Recognition of the exodeoxyribonuclease VII small subunit by a helical minibinder

A site built mainly from helices, with hydrocarbon side chains lying among polar and charged ones, poses a double problem: a partner must fit its contours and compensate any polar group that it shields from water. Here the site belongs to the small subunit of exodeoxyribonuclease VII from Alphaproteobacteria, and the partner is a minibinder of 92 residues. All structures and binding outcomes described here are computed, not measured.

Target sequence: MNTSVMIKGANEPAPAKFADAYAELQAIAAKLKPEQGQIPDVDAIEPLVRRANVLAAHCQERIESVRKLIGEQALS

Starting binder: SSPRSRRIFDTLMGKLGELYARLEEVDNTDASIKELEEAVSESEALAEEVKKVLADPGALSASEALILAVDHDAFGVKLSQVTLKLEIKMHQ

A model of the two together, with the target as the first chain:
């Protein structure tokens, strides 16, 4: 499988599925691990950070929804 | 499952809570590169440990596995955010 995770723009919605949003967040974190001597400039970093924040917020919302469902089913 | 599965579940849930709090702390403060590296390294090891337990059939009851898997995902999201902070700080 030659699938790679595409990092989208900060103005695009987060992927609906948790797995897709999480994979994209991980790809952003990995992208900023270049070799020493490749120093990303601020203009290249800023959109990645904004995208990561969008993805993390979406992931947390999905997790919260699942925790609520588990609590209702496991404890109720 | 078993008293053993409950002990494994309780141990891993406790470790996740402690390291999650540490990840939140380093994320919300002006932590040094060393502090961030240590938190990330320890958290990566724990995330891998939890992943192995979740992949082992019969290690946990179904409800234990579901609860742990959700917390493992939350931990992974926080870990990704802190990893990003570390990488940015290393490239200043």
């Amino acid at each position: 499988m030659n699938t790679s995770v595409m990092i989208k723009g900060a103005n695009e919605p987060a992927p609906a599925k948790f797995a897709d949003a999480y994979a994209e967040l991980q790809a952003i974190a990995a992208k900023l691990k270049p070799e020493q001597g490749q120093i990303p400039d601020v203009d290249a970093i800023e959109p990645l950070v904004r995208r990561a924040n969008v993805l993390a917020a979406h992931c947390q919302e999905r997790i919260e929804s699942v925790r609520k469902l588990i609590g209702e089913q496991a404890l109720s | 499952s078993s008293p053993r599965s409950r002990r494994i579940f309780d141990t891993l849930m406790g470790k996740l809570g402690e390291l999650y709090a540490r990840l939140e702390e380093v994320d919300n403060t002006d932590a040094s590169i060393k502090e961030l590296e240590e938190a990330v390294s320890e958290s990566e090891a724990l995330a891998e440990e939890v992943k192995k337990v979740l992949a082992d059939p019969g290690a946990l009851s179904a409800s234990e596995a579901l609860i742990l898997a959700v917390d493992h995902d939350a931990f992974g999201v926080k870990l990704s955010q802190v990893t990003l902070k570390l990488e940015i700080k290393m490239h200043q």

The binder engages through its third helix, which runs from target Arg67 and Ile70, past Phe18, Tyr22 and Leu25, to Leu32 and the loop that follows it. Each design makes one mutation in the template, meaning the best binder so far.

1. L84F replaces binder Leu84, which rests against target Leu32. With this mutation in place, the binder is predicted to underperform the template by a wide margin. Phe84 reaches target Ile28 and Ala52 as well as Leu32, but the rigid ring is probably too bulky to sit comfortably among them. Leucine stays.

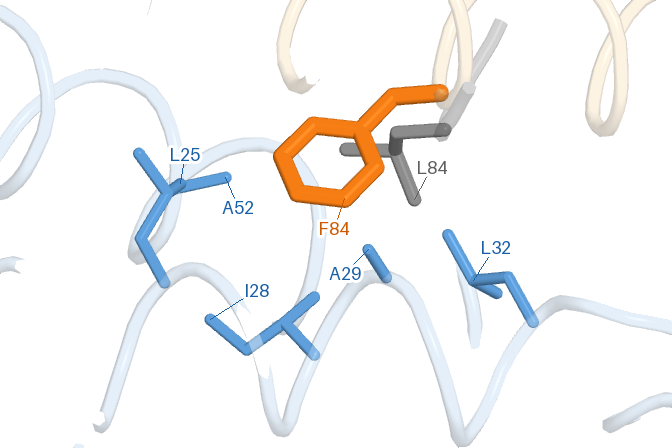
L84F near target Ile28, Leu32 and Ala52, with the old side chain in gray, the new one in orange and target residues in blue. Each close-up shows one of several predicted models, with close polar atoms joined by dashes; the discussion ignores those that don't recur across predictions.

2. Q81R puts a positive charge in place of binder Gln81, which touches target Ala56. Once it is introduced, the computed affinity falls, and the template stands. Arg81 still meets only Ala56, suggesting that the charge pays a price for approaching a nonpolar surface and finds no partner in return.

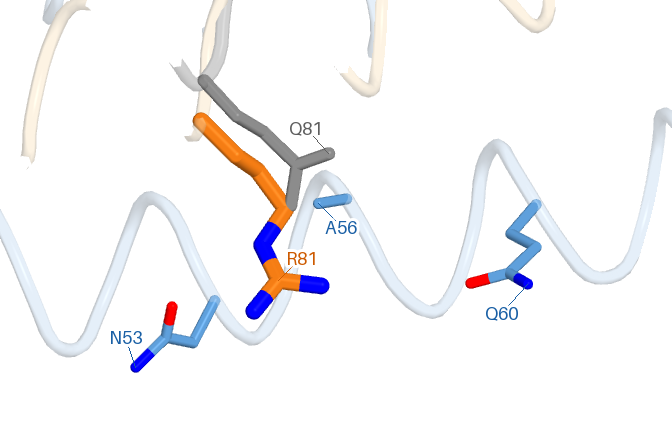
Q81R beside target Asn53, Ala56 and Gln60.

3. V70A trims binder Val70, which lies against target Arg67 and Ile70. If the binder acquires this mutation, the complex is expected to be less stable, so valine is retained. Ala70 only grazes target Ile63, Arg67 and Ile70. Nearby contacts rearrange, and binder Ala74 gains a backbone hydrogen bond to target Gln60, but this apparently cannot replace the packing of two methyl groups.

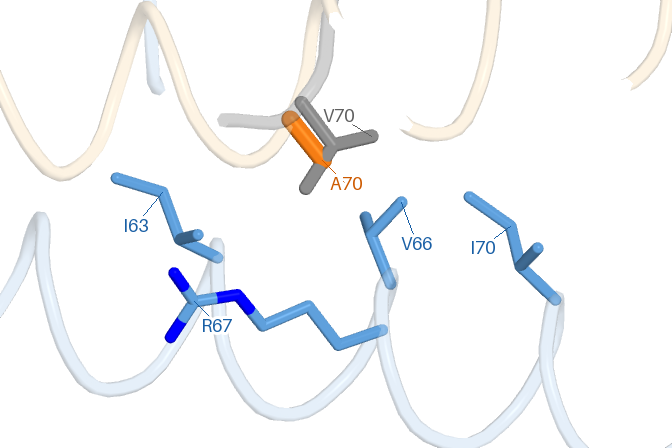
V70A among target Ile63, Val66, Arg67 and Ile70.

4. H91R alters binder His91, which hydrogen-bonds to the backbone of target Leu32 and touches Pro34 and Pro40. The binder bearing it performs like the template in the prediction, and histidine remains. Arg91 gives up the proline contacts but keeps the hydrogen bond, which may be the more important interaction. Distant contacts also change, including new ones to target Leu75, so that reading is tentative.

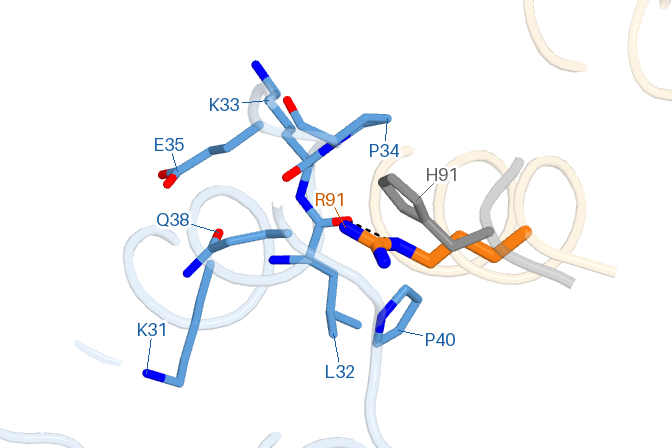
H91R alongside target Leu32, Pro34 and Pro40.

5. V70Q exchanges binder Val70, the neighbor of target Arg67 and Ile70, for a longer, polar residue. After this mutation, the binder is predicted to bind far more loosely, and the template is unchanged. Gln70 hydrogen-bonds to the backbone of target Ile63 and touches Val66 and Arg67, but leaves Ile70. Together with the alanine result, this suggests a need for compact hydrocarbon bulk that a hydrogen bond does not satisfy.

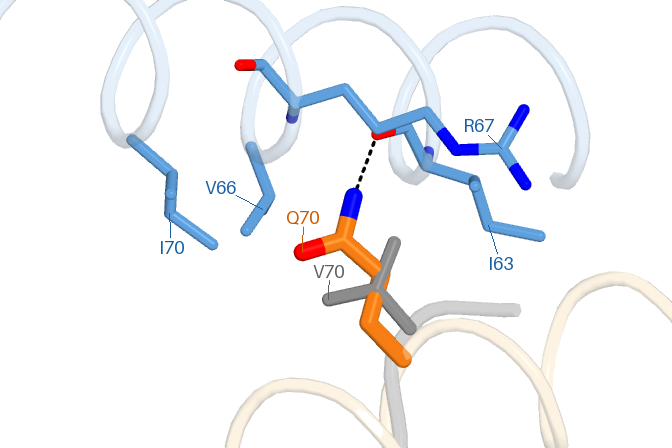
V70Q with target Ile63, Val66, Arg67 and Ile70.

6. V77W enlarges binder Val77, which sits among target Phe18, Tyr22, Ala56 and Cys59. With the template as the baseline, the mutation sharply lowers the predicted affinity and is dropped. The binder can no longer be placed reliably on the target, so no new contacts can be assigned. An indole ring probably exceeds the space available.

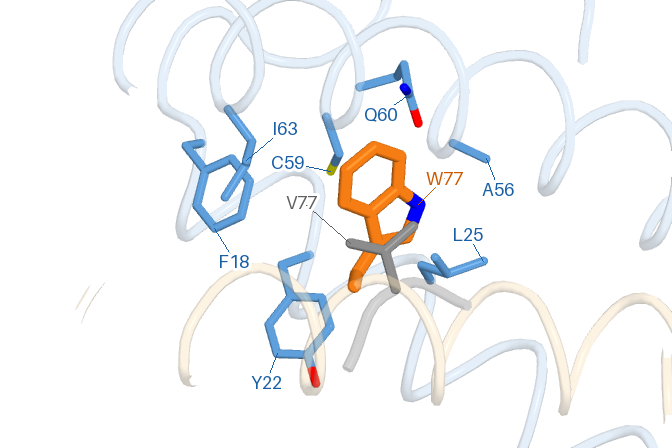
V77W and target Phe18, Tyr22, Ala56 and Cys59.

7. Q81M replaces the amide of binder Gln81, whose side chain meets target Ala56, with a thioether. With methionine in place, the modelled binder appears to outbind the template, and it becomes the new template. Met81 keeps target Ala56 and adds Leu25, Ala52 and Asn53. A flexible, nonpolar chain seems to settle between the target helices more readily than glutamine or arginine.

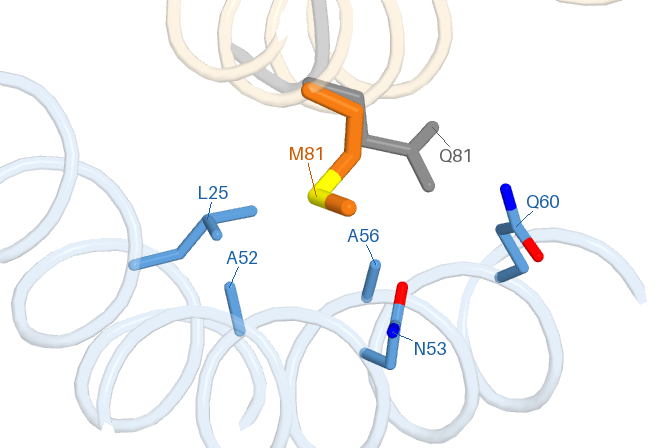
Q81M amid target Leu25, Ala52, Asn53 and Ala56.

8. L84M removes the branch from binder Leu84, next to target Leu32. With this mutation introduced, the computed affinity holds steady, and leucine is kept. Met84 touches target Leu32 and Ala52. Its flexibility presumably lets it adapt where phenylalanine cannot, although the added contact brings no evident benefit.

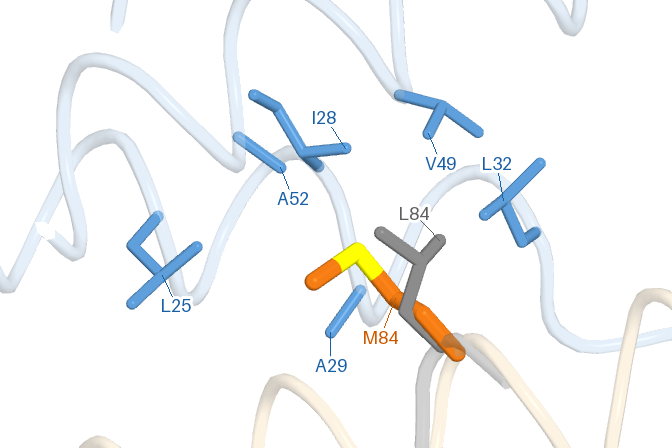
L84M near target Ala29, Leu32 and Ala52.

9. G76Y adds an aromatic side chain at binder Gly76, which only brushes target Tyr22 in the current template. Should the binder acquire it, the complex is expected to be much less stable, so glycine stays. The binder adopts a different orientation, with Tyr76 against target Gln60. The original close approach of the helix probably leaves no room for a ring.

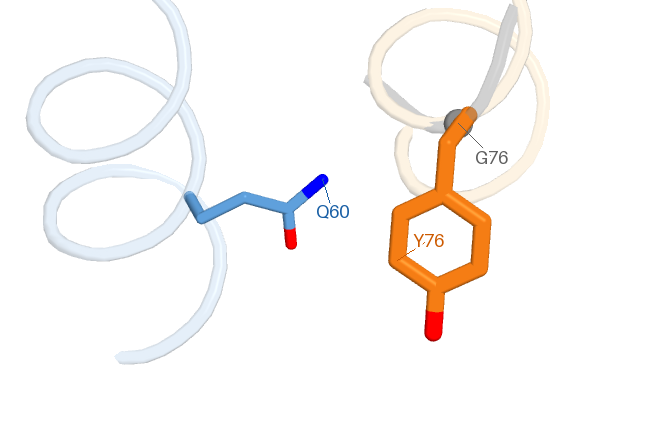
G76Y beside target Gln60, with the old binder superimposed on the new pose.

10. V77K introduces a charge at binder Val77, surrounded by target Phe18, Tyr22, Ala56 and Cys59. The binder bearing it falls far short of the template in the prediction and is set aside. As with tryptophan, no trustworthy arrangement of the complex emerges. Lysine is likely both too long for this hollow and too costly to remove from water.

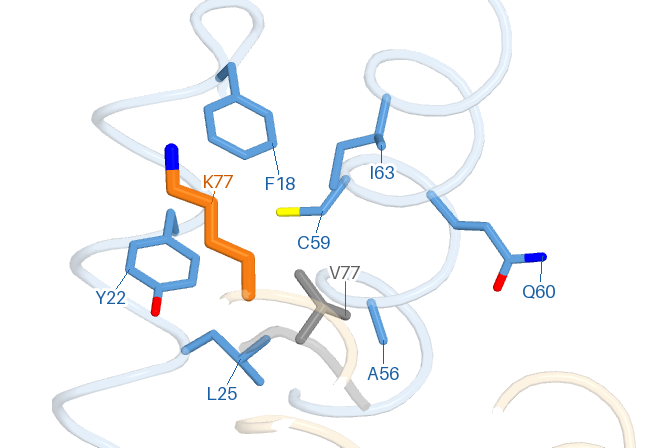
V77K with target Phe18, Tyr22, Ala56 and Cys59.

11. E44V changes Glu44 on the binder's second helix, in marginal contact with target Lys33. After this mutation, the binder is predicted to bind much as before, and glutamate is retained. Val44 makes no persistent contact with the target. The opposite charges apparently contribute little at this distance from the center of the interface.

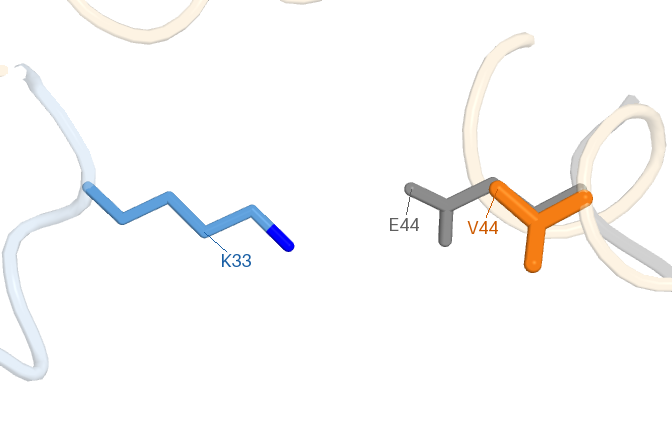
E44V and target Lys33.

12. E87L substitutes a branched hydrocarbon for binder Glu87, which lies along target Leu32 and Lys33. Relative to the template, it greatly lowers the computed affinity and is not kept. Leu87 has no lasting hold on the target, and the binder shifts: its Val77 trades target Phe18 for Gln60, while its Met81 loses target Leu25 and Ala52. Leucine may lack the reach or shape to seat this end of the helix.

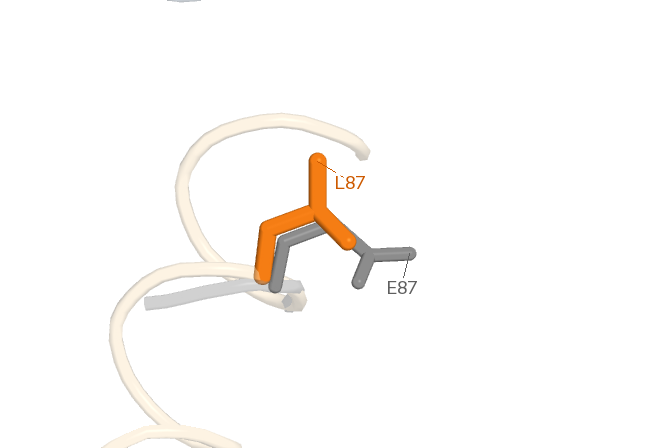
E87L, with the old binder overlaid on the new pose.

13. E87M gives binder Glu87, beside target Leu32 and Lys33, an unbranched, neutral replacement. With it in place, the modelled binder appears to match the template, which stays as it is. Met87 preserves both contacts and adds target Pro34, while binder Leu84 picks up target Val49. The negative charge thus seems dispensable if the side chain can extend along the loop.

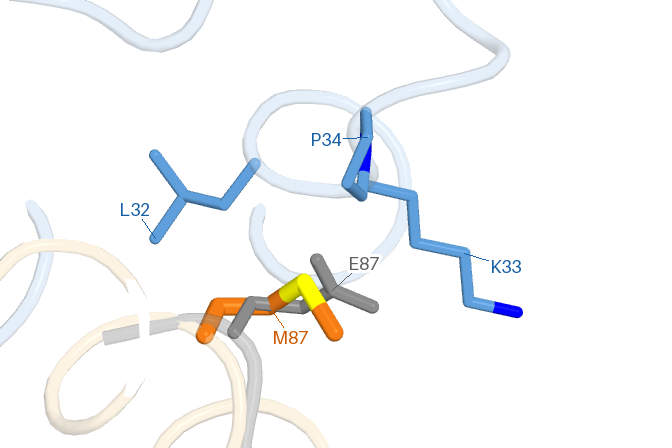
E87M alongside target Leu32, Lys33 and Pro34.

14. L84I moves the branch of binder Leu84, which contacts target Leu32, closer to the backbone. With isoleucine introduced, the predicted affinity rises, and the mutation joins Q81M in the template. Ile84 touches target Ala29 as well as Leu32. Because the two side chains are isomers, the gain probably reflects a closer match of shape.

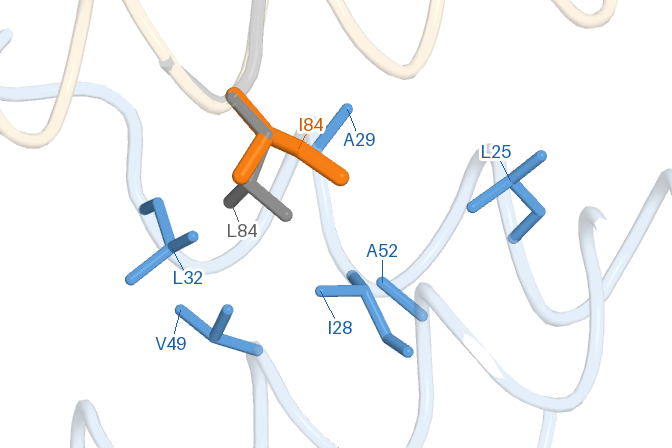
L84I among target Leu25, Ala29, Leu32 and Val49.

15. E87Y places a phenol ring at binder Glu87, again adjoining target Leu32 and Lys33. Assuming the binder acquires it, the complex is expected to be more stable, and this design becomes the template. Tyr87 spans target Ala29, Leu32, Lys33 and Pro34, and binder Met90 now meets Pro34 too. A long, flat side chain seems well suited to covering the junction of helix and loop.

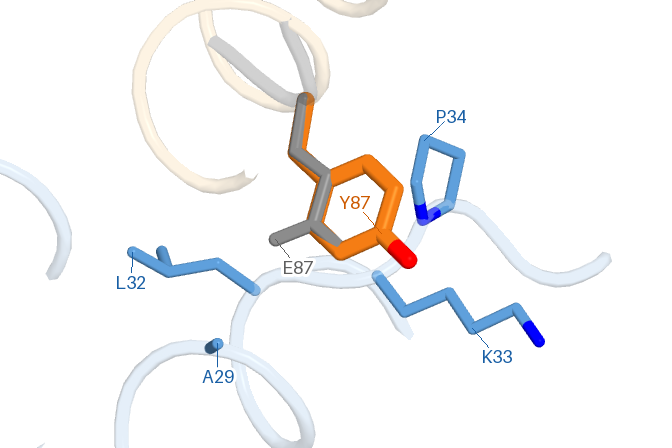
E87Y near target Ala29, Leu32, Lys33 and Pro34.

16. Y87I shortens binder Tyr87, which covers target Ala29, Leu32, Lys33 and Pro34. The binder bearing isoleucine is predicted to underperform the template severely, so tyrosine remains. Ile87 holds only Leu32 and Lys33. Binder Met90 also loses target Pro34, and binder His91 loses its hydrogen bond to the target backbone. As with leucine, hydrophobicity without reach appears insufficient.

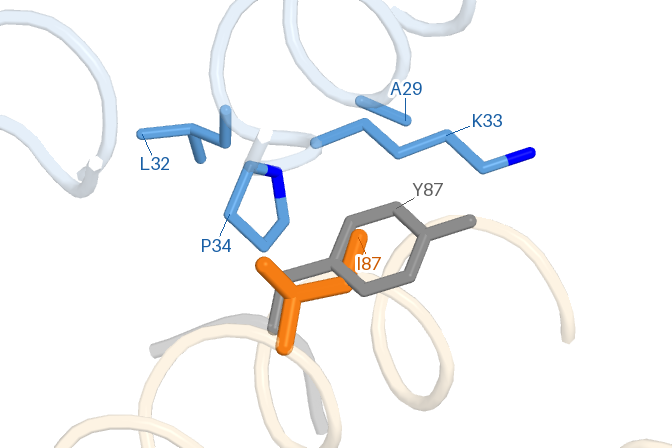
Y87I with target Ala29, Leu32, Lys33 and Pro34.

17. I67A truncates binder Ile67, which lies on the third helix but has no consistent contact with the target. After this mutation, the binder is expected to bind about as before, and isoleucine is kept. Ala67 likewise stays clear of the target, which plausibly explains the indifference.

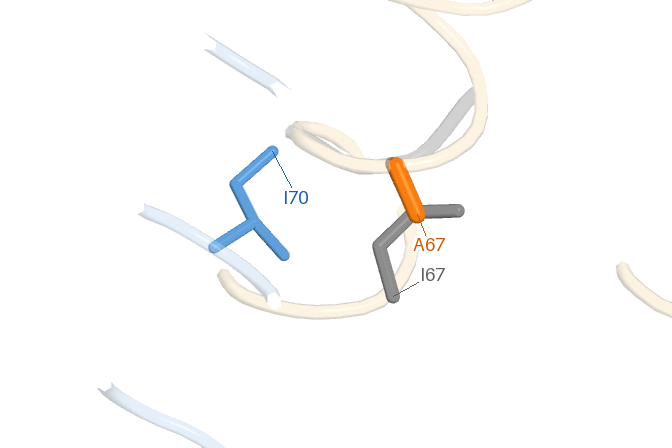
I67A and target Ile70.

The best binder overall is design 15, which carries Q81M, L84I and E87Y. Its interface is modelled with confidence, and it is predicted to bind far better than the starting binder.

Final binder: SSPRSRRIFDTLMGKLGELYARLEEVDNTDASIKELEEAVSESEALAEEVKKVLADPGALSASEALILAVDHDAFGVKLSMVTIKLYIKMHQ

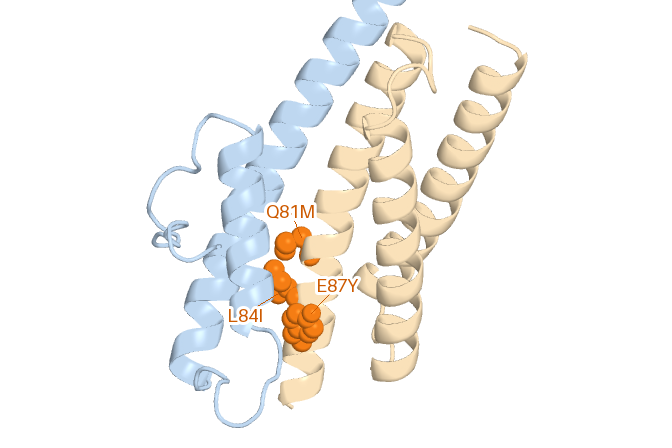
The whole final complex, with the target in pale blue, the binder in pale orange and the side chains changed by Q81M, L84I and E87Y as orange spheres.

For this target, the predictions favor a helix whose largely nonpolar face is sized position by position. At the center, they favor a compact binder Val77 against target Phe18, Tyr22, Ala56 and Cys59, a flexible binder Met81 between target Leu25 and Ala52, and a β-branched binder Ile84 against target Ala29 and Leu32. At one end, binder Tyr87 supplies a broad ring over the start of the target loop, and histidine or arginine at binder position 91 hydrogen-bonds to the backbone of target Leu32. At the other, binder Val70 lies against target Arg67, which also forms a salt bridge with binder Asp71, a pairing no mutation tests.

The predictions disfavor large rings at binder positions 76, 77 and 84, positive charge at 77 and 81, a smaller or polar residue at 70, and short, branched hydrocarbons at 87. Positions 44 and 67 tolerate the mutations tried. Added contacts appear to help only when the side chain also fits the space that the target offers.